Antibody variants against an IS3 family transposase from Vibrio

Target sequence: MKYEFIESYTGEYSISLMCRMLEVSRGGYYKWCHHTPSERSKRRERFEQLVMCTFAQYRARYGSVRITEELNEAGYACCVNYVADIMKEKGIRARNGKGFKYS

Starting antibody Fv (heavy chain H:, light chain L:, each numbered sequentially): VH: EVQLVQSGAEVKKPGESLKISCKGSGYRVRYYWIGWVRQMPGKGLEWMGIIGMDDSLTRYSPSFQGQVTISADKSITTAYLQWSSLKASDTAMYYCARADYFKLLDYWGQGTLVTVSS VL: DIVMTQTPLSSPVTLGQPASISCRSSQSLVDNYGNSSLSWLQQRPGQPPRLLIYDASDRASGVPDRFSGSGAGTDFTLKISRVEAEDVGVYYCMQNLQYPLTFGGGTKVEIK

Structure prediction before any mutation:
Amino acid sequence: MKYEFIESYTGEYSISLMCRMLEVSRGGYYKWCHHTPSERSKRRERFEQLVMCTFAQYRARYGSVRITEELNEAGYACCVNYVADIMKEKGIRARNGKGFKYS
Amino acid sequence: EVQLVQSGAEVKKPGESLKISCKGSGYRVRYYWIGWVRQMPGKGLEWMGIIGMDDSLTRYSPSFQGQVTISADKSITTAYLQWSSLKASDTAMYYCARADYFKLLDYWGQGTLVTVSS
Amino acid sequence: DIVMTQTPLSSPVTLGQPASISCRSSQSLVDNYGNSSLSWLQQRPGQPPRLLIYDASDRASGVPDRFSGSGAGTDFTLKISRVEAEDVGVYYCMQNLQYPLTFGGGTKVEIK
Repeated sequence: MKYEFIESYTGEYSISLMCRMLEVSRGGYYKWCHHTPSERSKRRERFEQLVMCTFAQYRARYGSVRITEELNEAGYACCVNYVADIMKEKGIRARNGKGFKYS
Repeated sequence: EVQLVQSGAEVKKPGESLKISCKGSGYRVRYYWIGWVRQMPGKGLEWMGIIGMDDSLTRYSPSFQGQVTISADKSITTAYLQWSSLKASDTAMYYCARADYFKLLDYWGQGTLVTVSS
Repeated sequence: DIVMTQTPLSSPVTLGQPASISCRSSQSLVDNYGNSSLSWLQQRPGQPPRLLIYDASDRASGVPDRFSGSGAGTDFTLKISRVEAEDVGVYYCMQNLQYPLTFGGGTKVEIK
């Protein structure tokens, strides 16, 4: 979820910047902060968060192929297409230091 | 519904080759890995290895490295377990199982009985 | 390799009574998120294994609530609150924390 990403990185990036980069409103983010989390599959959400954390760890420089390689080296069993679909669903893609790219 | 359908039982002689299959359906097969598990007669479960259905990236148990080949054909959503030269000690039930991102084996195939005798 | 040790080897149980199965790992199964990467499988006679419990305590879809898992770290328990005839079979614990994936030796549950 884009809002979970914003919350996780509040200390590293401004909320305004992350909202703009992820194409969400600040009002939407603040409304989400007061919402009780959904009782969806926690296991799937945990993996999605892992992908988002790995993306942020490398300062948004790695695409789905490299992220998948890093996760497999760490002992996870994930496929490139699933990682790519998570990144597309979350509205993120690798940057080359020039700007934000959409999938 | 998630299904893993394995190829039928095999009766072989020592020295023969064999390739058994596991076809996945009812889920995004390209998103998951498939593991292979051996159960020798009257014994417990042994993990043999695992393969990613999208990229064919493979990990073997050290006990099975070099003993079998695990492969996949993603165009027909099928994983394979293969021996180049069977031994009598390969007589066992072989299961495939779907592995999620954390290596949990959540759905299992029906098994393929392999009997190797002269 | 993480060694998984199950006790008892056999658990004869009177129908309708509880059963308890223990699994111990040679090292902590806690992952980076604080979850224990331990699952329980059921193998009924002549059938493939079936996932009952994952992450030490979470029931898989379609698993009756008479099955419960507990424990963390290295010591885990599977409990069947009231054993039914369909519960006869062999139960395995499995760790999915790291390669190679490893199983306990199994516990046979049978009606006496």

All structures and binding outcomes here are computed, and none is measured.

Candidate 1. The changes are H:Y101L and H:L104W. In the starting template, H:Y101 lies against target F47 and Y82 and hydrogen-bonds to Y82 and the A77 backbone, while H:L104 touches target R43. Relative to the template, the pair weakens the predicted association. No reliable pose emerges, so either the lost ring or the added bulk could be responsible.

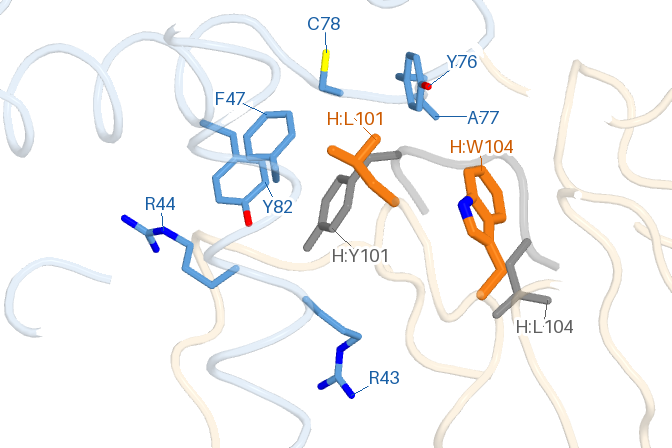
H:Y101L and H:L104W, with old side chains gray, new ones orange, and target residues including R43, F47 and Y82 blue. The close-ups each come from a single predicted structure, whose polar contacts are dashed; the text counts only contacts that most of the models share.

Candidate 2. H:K103V replaces a lysine that rests on target G75 and hydrogen-bonds to its backbone. Compared with the template, it produces looser predicted binding. The complex cannot be placed with confidence, but valine's short, nonpolar side chain presumably forfeits that bond.

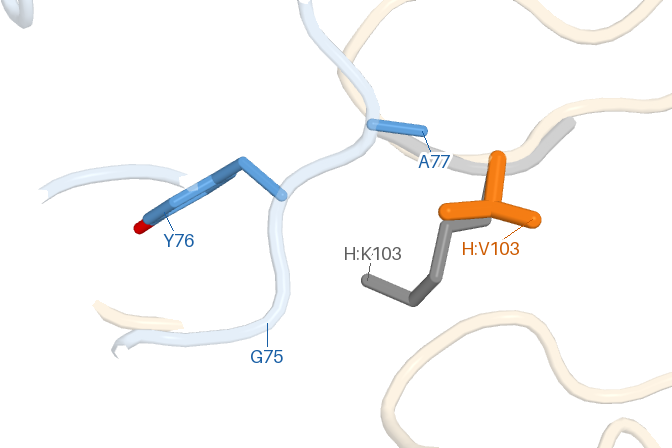
H:K103V, overlaid on the template's pose, beside target G75, Y76 and A77.

Candidate 3. H:R30A removes an arginine that grazes target C79 and N81, and H:L104D replaces the leucine against R43. The prediction is that together they weaken binding. The geometry is uncertain. An aspartate near R43 looks attractive, but H:D100 and L:D55 already pair with that arginine, so another acid may crowd like charges.

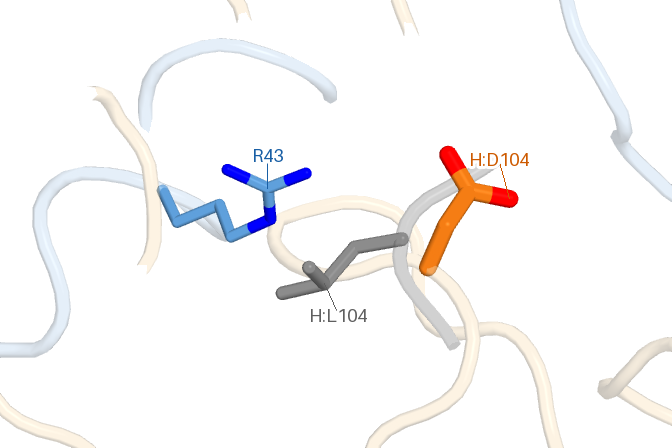
H:L104D, overlaid on the template's pose, beside target R43.

Candidate 4. H:R30T alone changes the same arginine at the edge of target C79 and N81. This variant is predicted to engage the target more strongly than the template, and becomes the new template. Threonine also only brushes those residues, so the contacts do not explain the gain.

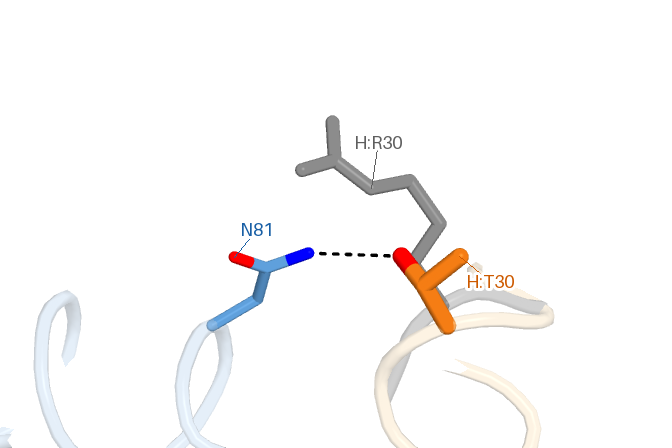
H:R30T beside target N81.

Candidate 5. H:Y101V is combined with H:L104D. The tyrosine now touches target R43, R44, F47 and Y82 and bonds to the R44 and A77 backbones, while the leucine meets R43. The changes leave the modelled hold on the target much looser. No dependable pose results. Valine probably cannot cover the surface that a ring does, although the aspartate may share the blame.

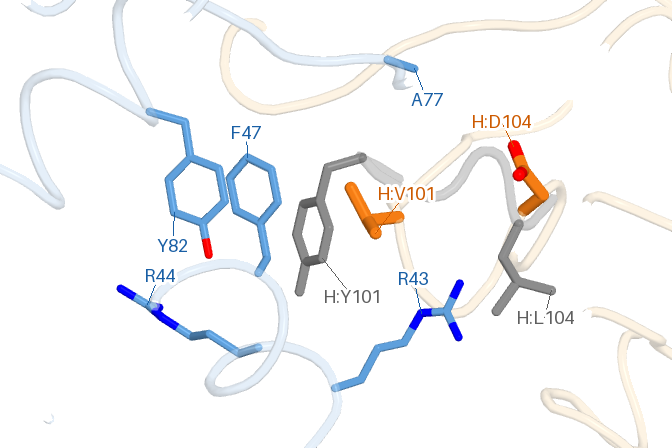
H:Y101V and H:L104D, overlaid on the template's pose, with target R43, R44, F47, A77 and Y82.

Candidate 6. H:Y31N replaces a tyrosine that lies along target N81, Y82 and D85 and hydrogen-bonds to D85. Relative to the template, it greatly weakens the computed association. The new contacts are unresolved, but asparagine is likely too short to cover this helix and reach D85.

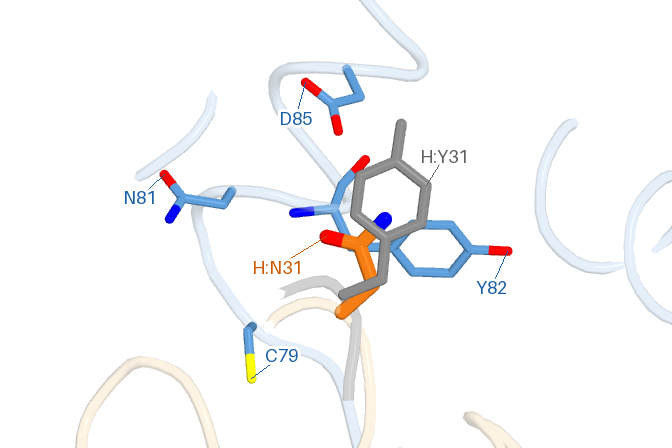
H:Y31N with target C79, N81, Y82 and D85.

Candidate 7. The changes are H:W33Y and L:N32I. The tryptophan sits on target A77 and C78 and bonds to the C78 backbone, while the asparagine skims Y76. Compared with the template, the pair produces tighter predicted binding, and both are carried forward. H:Y33 hydrogen-bonds to N72 and covers A77 through C79. L:I32 meets the target histidine H34, while L:Y33 loses a bond to the backbone of target L50. Either new side chain could account for the gain.

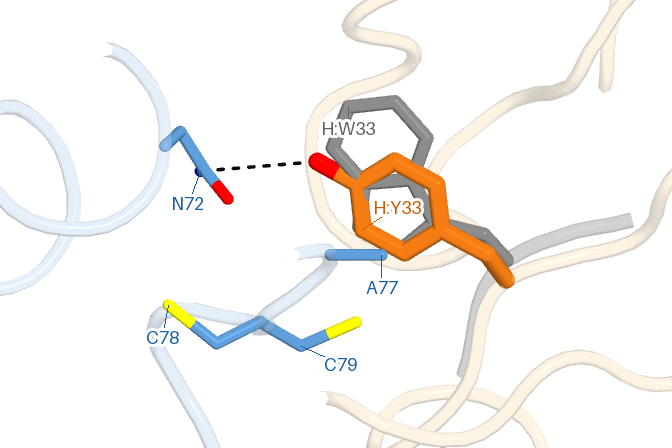
H:W33Y with target N72, A77, C78 and C79.

Candidate 8. H:Y101F removes the hydroxyl from a tyrosine that contacts target R43, R44, F47, C78 and Y82 and bonds to the R43, R44 and A77 backbones. The expectation is that binding stays about the same, and the template is retained. Phenylalanine keeps F47, C78 and the backbone-to-backbone bond with A77, suggesting that the ring and main chain matter more than the hydroxyl.

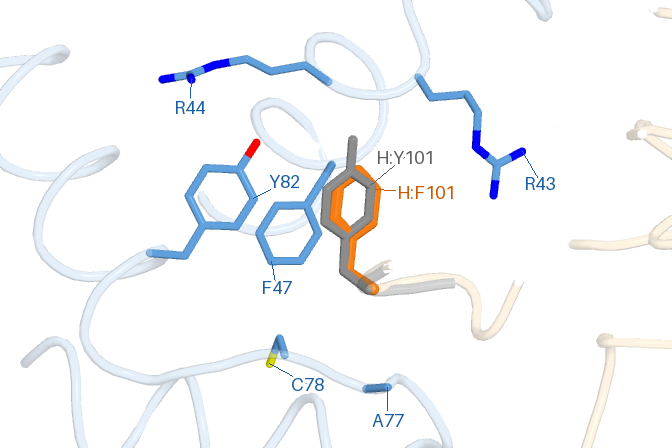
H:Y101F with target R43, R44, F47, A77, C78 and Y82.

Candidate 9. H:D100N changes the aspartate that forms a salt bridge with target R43. The variant is predicted to engage the target far less strongly than the template. Its pose is uncertain, but because asparagine is nearly the same size, the lost charge is the likely cause.

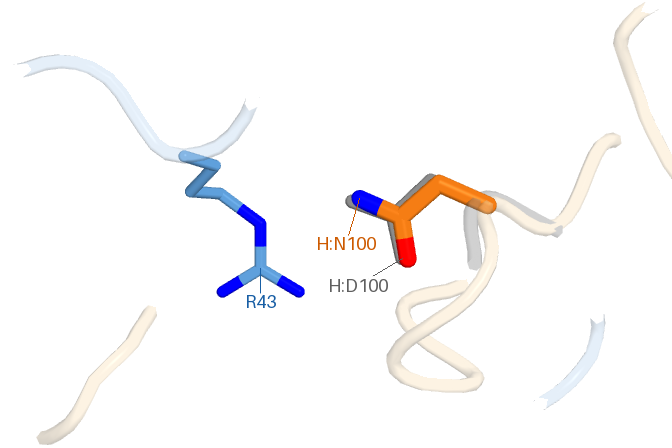
H:D100N, overlaid on the template's pose, beside target R43.

Candidate 10. L:I32V shortens the residue against target H34, and L:Y99W enlarges the ring on G75. Together they leave the predicted hold looser than the template's. Valine loses H34 and only grazes Y76, whereas tryptophan keeps G75, bonds to its backbone and reaches A77. Added contacts evidently need not bring a net gain, though neither change is isolated here.

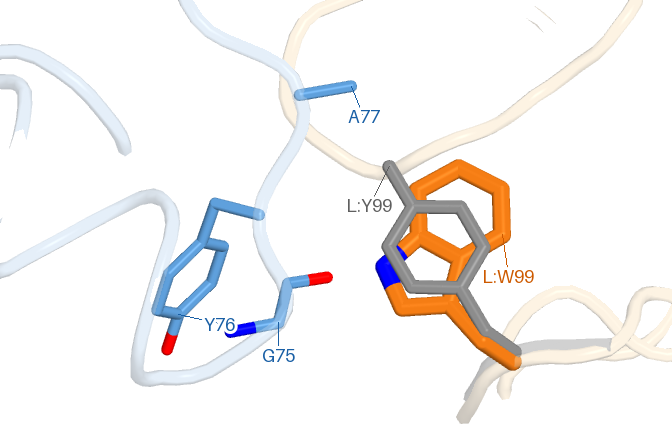
L:Y99W with target G75, Y76 and A77.

Candidate 11. H:Y33E replaces the tyrosine that bonds to target N72 and covers A77 through C79. Relative to the template, it sharply weakens the modelled association. No trustworthy pose is found. This uncharged loop accommodates both tryptophan and tyrosine, so it probably prefers a ring to a carboxylate that must shed water.

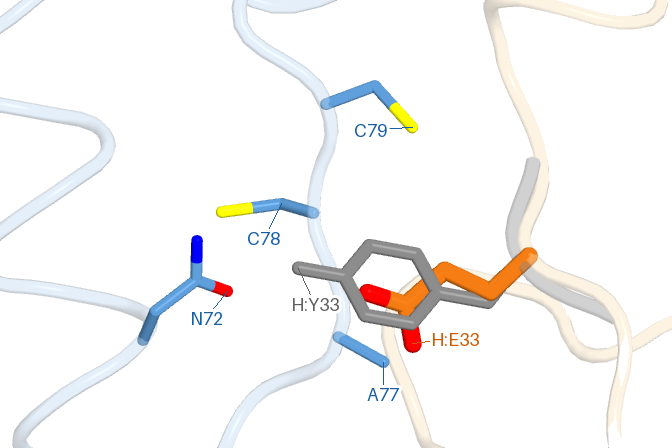
H:Y33E, overlaid on the template's pose, with target N72, A77, C78 and C79.

Candidate 12. H:R59I and L:I32E change an arginine bonded to the backbone of target N72 and the isoleucine against H34. Compared with the template, they produce much looser computed binding. The arrangement is unresolved. Isoleucine's side chain cannot donate the arginine's hydrogen bond, and glutamate puts charge into a packing contact, so either may be costly.

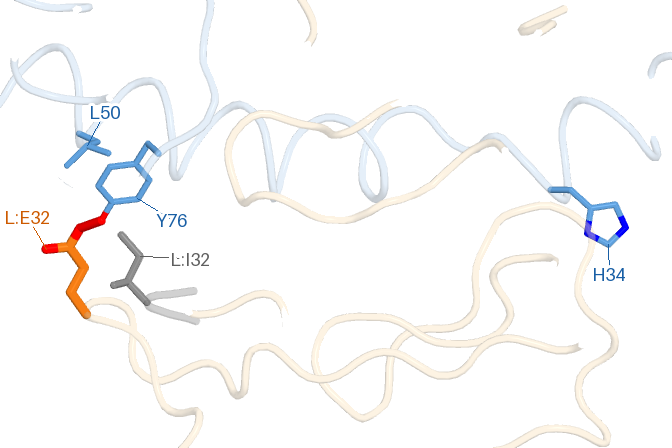
L:I32E with target H34, L50 and Y76.

Candidate 13. H:K103W comes with L:Y33Q. The lysine bonds to target G75, and the tyrosine touches H34 and R46 and bonds to the R46 backbone. The prediction is that the pair greatly weakens binding. Without a reliable structure, the lost lysine bond, the bulky indole and the missing light-chain ring all remain plausible causes.

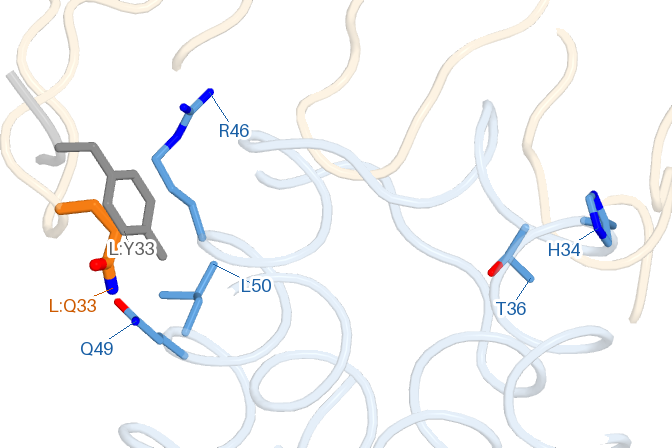
L:Y33Q with target H34, T36, R46, Q49 and L50.

Candidate 14. L:Y99I replaces the tyrosine lying on target G75. This variant is expected to engage the target far less strongly than the template. Isoleucine makes no lasting contact, and H:Y101 loses its contact with C78. Glycine leaves the backbone exposed, and a flat ring probably reaches and covers it better than a shorter, branched side chain.

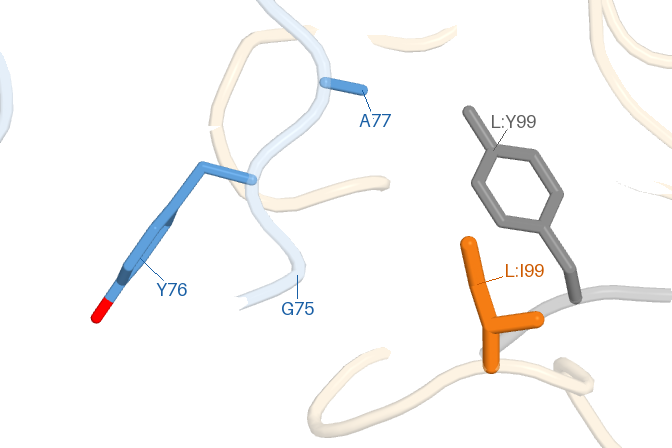
L:Y99I with target G75, Y76 and A77.

Candidate 15. H:G52S adds a side chain where glycine makes no consistent contact, and L:Y33F takes the hydroxyl from the tyrosine against target H34 and R46. They leave the predicted hold tighter, and both enter the template. Serine just reaches C79. Phenylalanine stays on R46 but gives up H34 and the backbone bond, and H:Y101 no longer packs against R44. These contacts neither explain the gain nor single out one change.

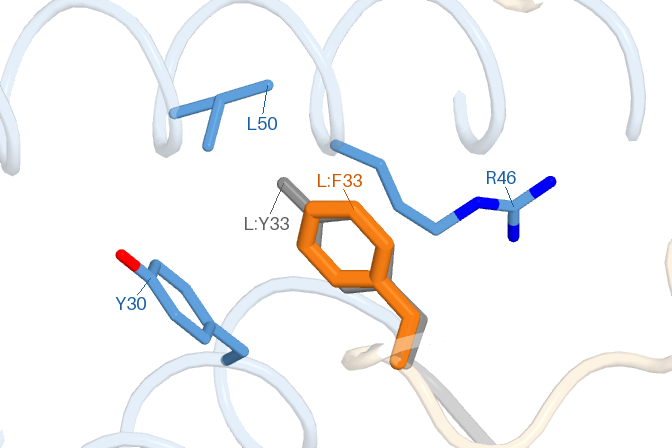
L:Y33F, with the earlier binder overlaid on the new pose, near target Y30, R46 and L50.

Candidate 16. H:Y31N is paired with L:N35V. The tyrosine covers target N81, Y82 and D85, bonding to D85, and the light-chain asparagine brushes R46. Relative to the template, the pair greatly weakens the predicted association. H:N31 retains only Y82, while L:V35 settles against R46. Since H:Y31N alone is very costly in candidate 6, it probably dominates here.

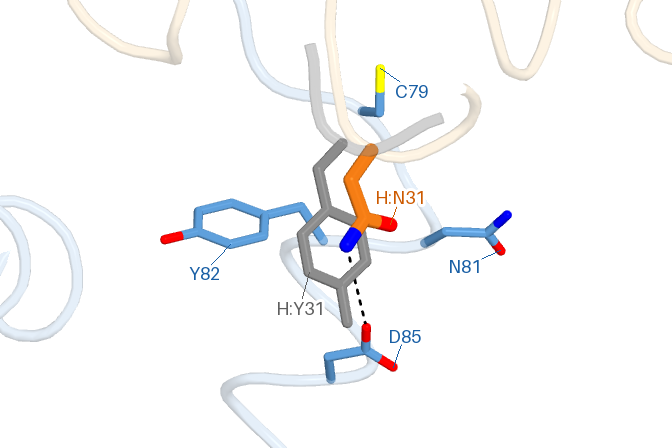
H:Y31N with target C79, N81, Y82 and D85.

Candidate 17. H:D55N changes a residue that skims target V80, and H:F102M replaces a ring set among R43, R46, F47 and Y76. They produce roughly equivalent predicted binding, and the template stays. H:N55 still skims V80, and methionine keeps only Y76. H:Y101 gains R46, L50 and a bond to the F47 backbone, while losing C78, Y82 and its R44 bond. This rearrangement may compensate for the missing ring.

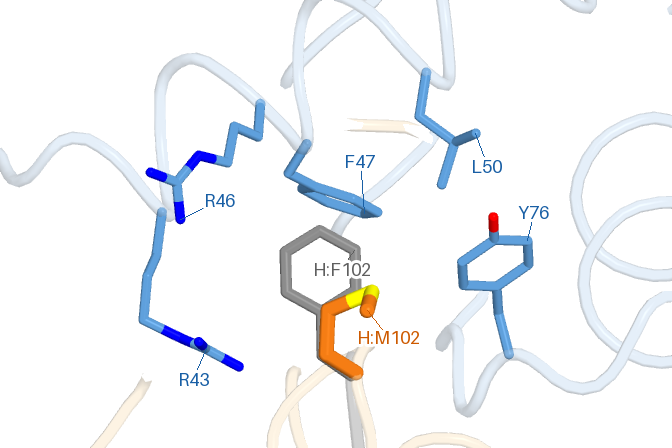
H:F102M with target R43, R46, F47, L50 and Y76.

Candidate 18. H:S52D replaces the serine that lightly touches target C79. The prediction is that it greatly weakens binding. No pose is well supported. Since glycine and serine are both accommodated, aspartate may be too large, or its charge unwelcome near H:D54 and H:D55.

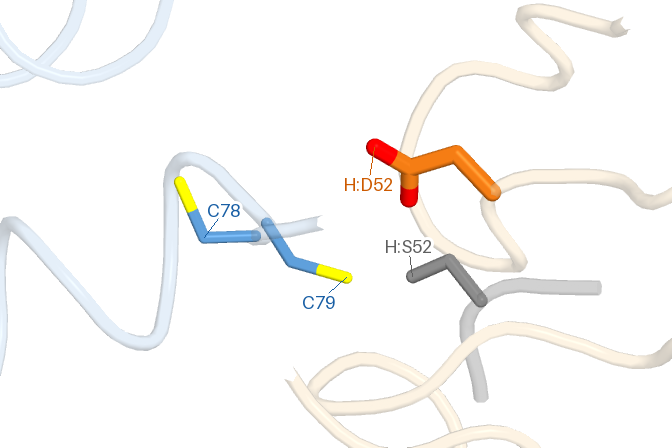
H:S52D beside target C78 and C79.

The best design is candidate 15, carrying H:R30T, H:W33Y, H:G52S, L:N32I and L:Y33F. It is predicted to bind far better than the start, with moderate confidence in its modelled interface.

Final sequence: VH: EVQLVQSGAEVKKPGESLKISCKGSGYRVTYYYIGWVRQMPGKGLEWMGIISMDDSLTRYSPSFQGQVTISADKSITTAYLQWSSLKASDTAMYYCARADYFKLLDYWGQGTLVTVSS VL: DIVMTQTPLSSPVTLGQPASISCRSSQSLVDIFGNSSLSWLQQRPGQPPRLLIYDASDRASGVPDRFSGSGAGTDFTLKISRVEAEDVGVYYCMQNLQYPLTFGGGTKVEIK

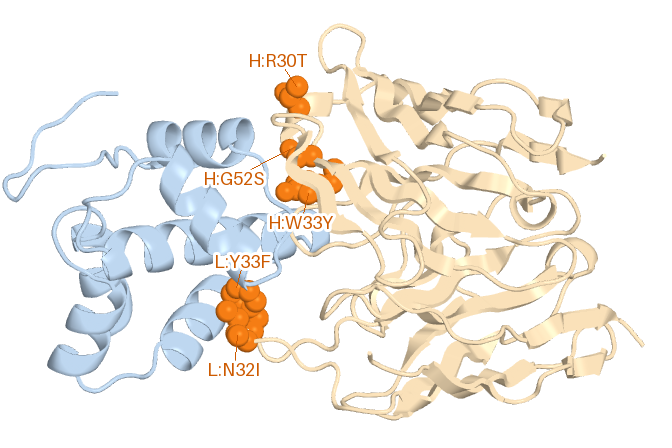
The final complex, with the target pale blue, the binder pale orange, and side chains that differ from the start as orange spheres.

The predictions favor a binder that covers the target's G75 to C79 loop and its neighboring helices with aromatic rings. Tyrosine suits H:31 against N81, Y82 and D85, H:33 against N72 and the loop, and L:99 over G75. H:101 takes tyrosine or phenylalanine against F47, with its backbone bonded to A77. Phenylalanine serves at L:33 against R46 and at H:102, where methionine also appears tolerable.

Around these rings, the predictions favor an acid at H:100 for target R43 and small residues at H:30 and H:52, with H:T30 bonding to N81 in the final model. That model also keeps L:D55 paired with R43 and R46, H:D54 bonded to N81, and H:R59 and H:K103 bonded to the N72 and G75 backbones.

The clearest things to avoid are neutralizing H:D100, replacing the rings at H:31 or L:99 with shorter side chains, putting acids at H:33 or H:52, and shortening H:K103 to valine. Aliphatic residues at H:101 and replacements for H:L104 also look unfavorable, although they appear only in combined changes.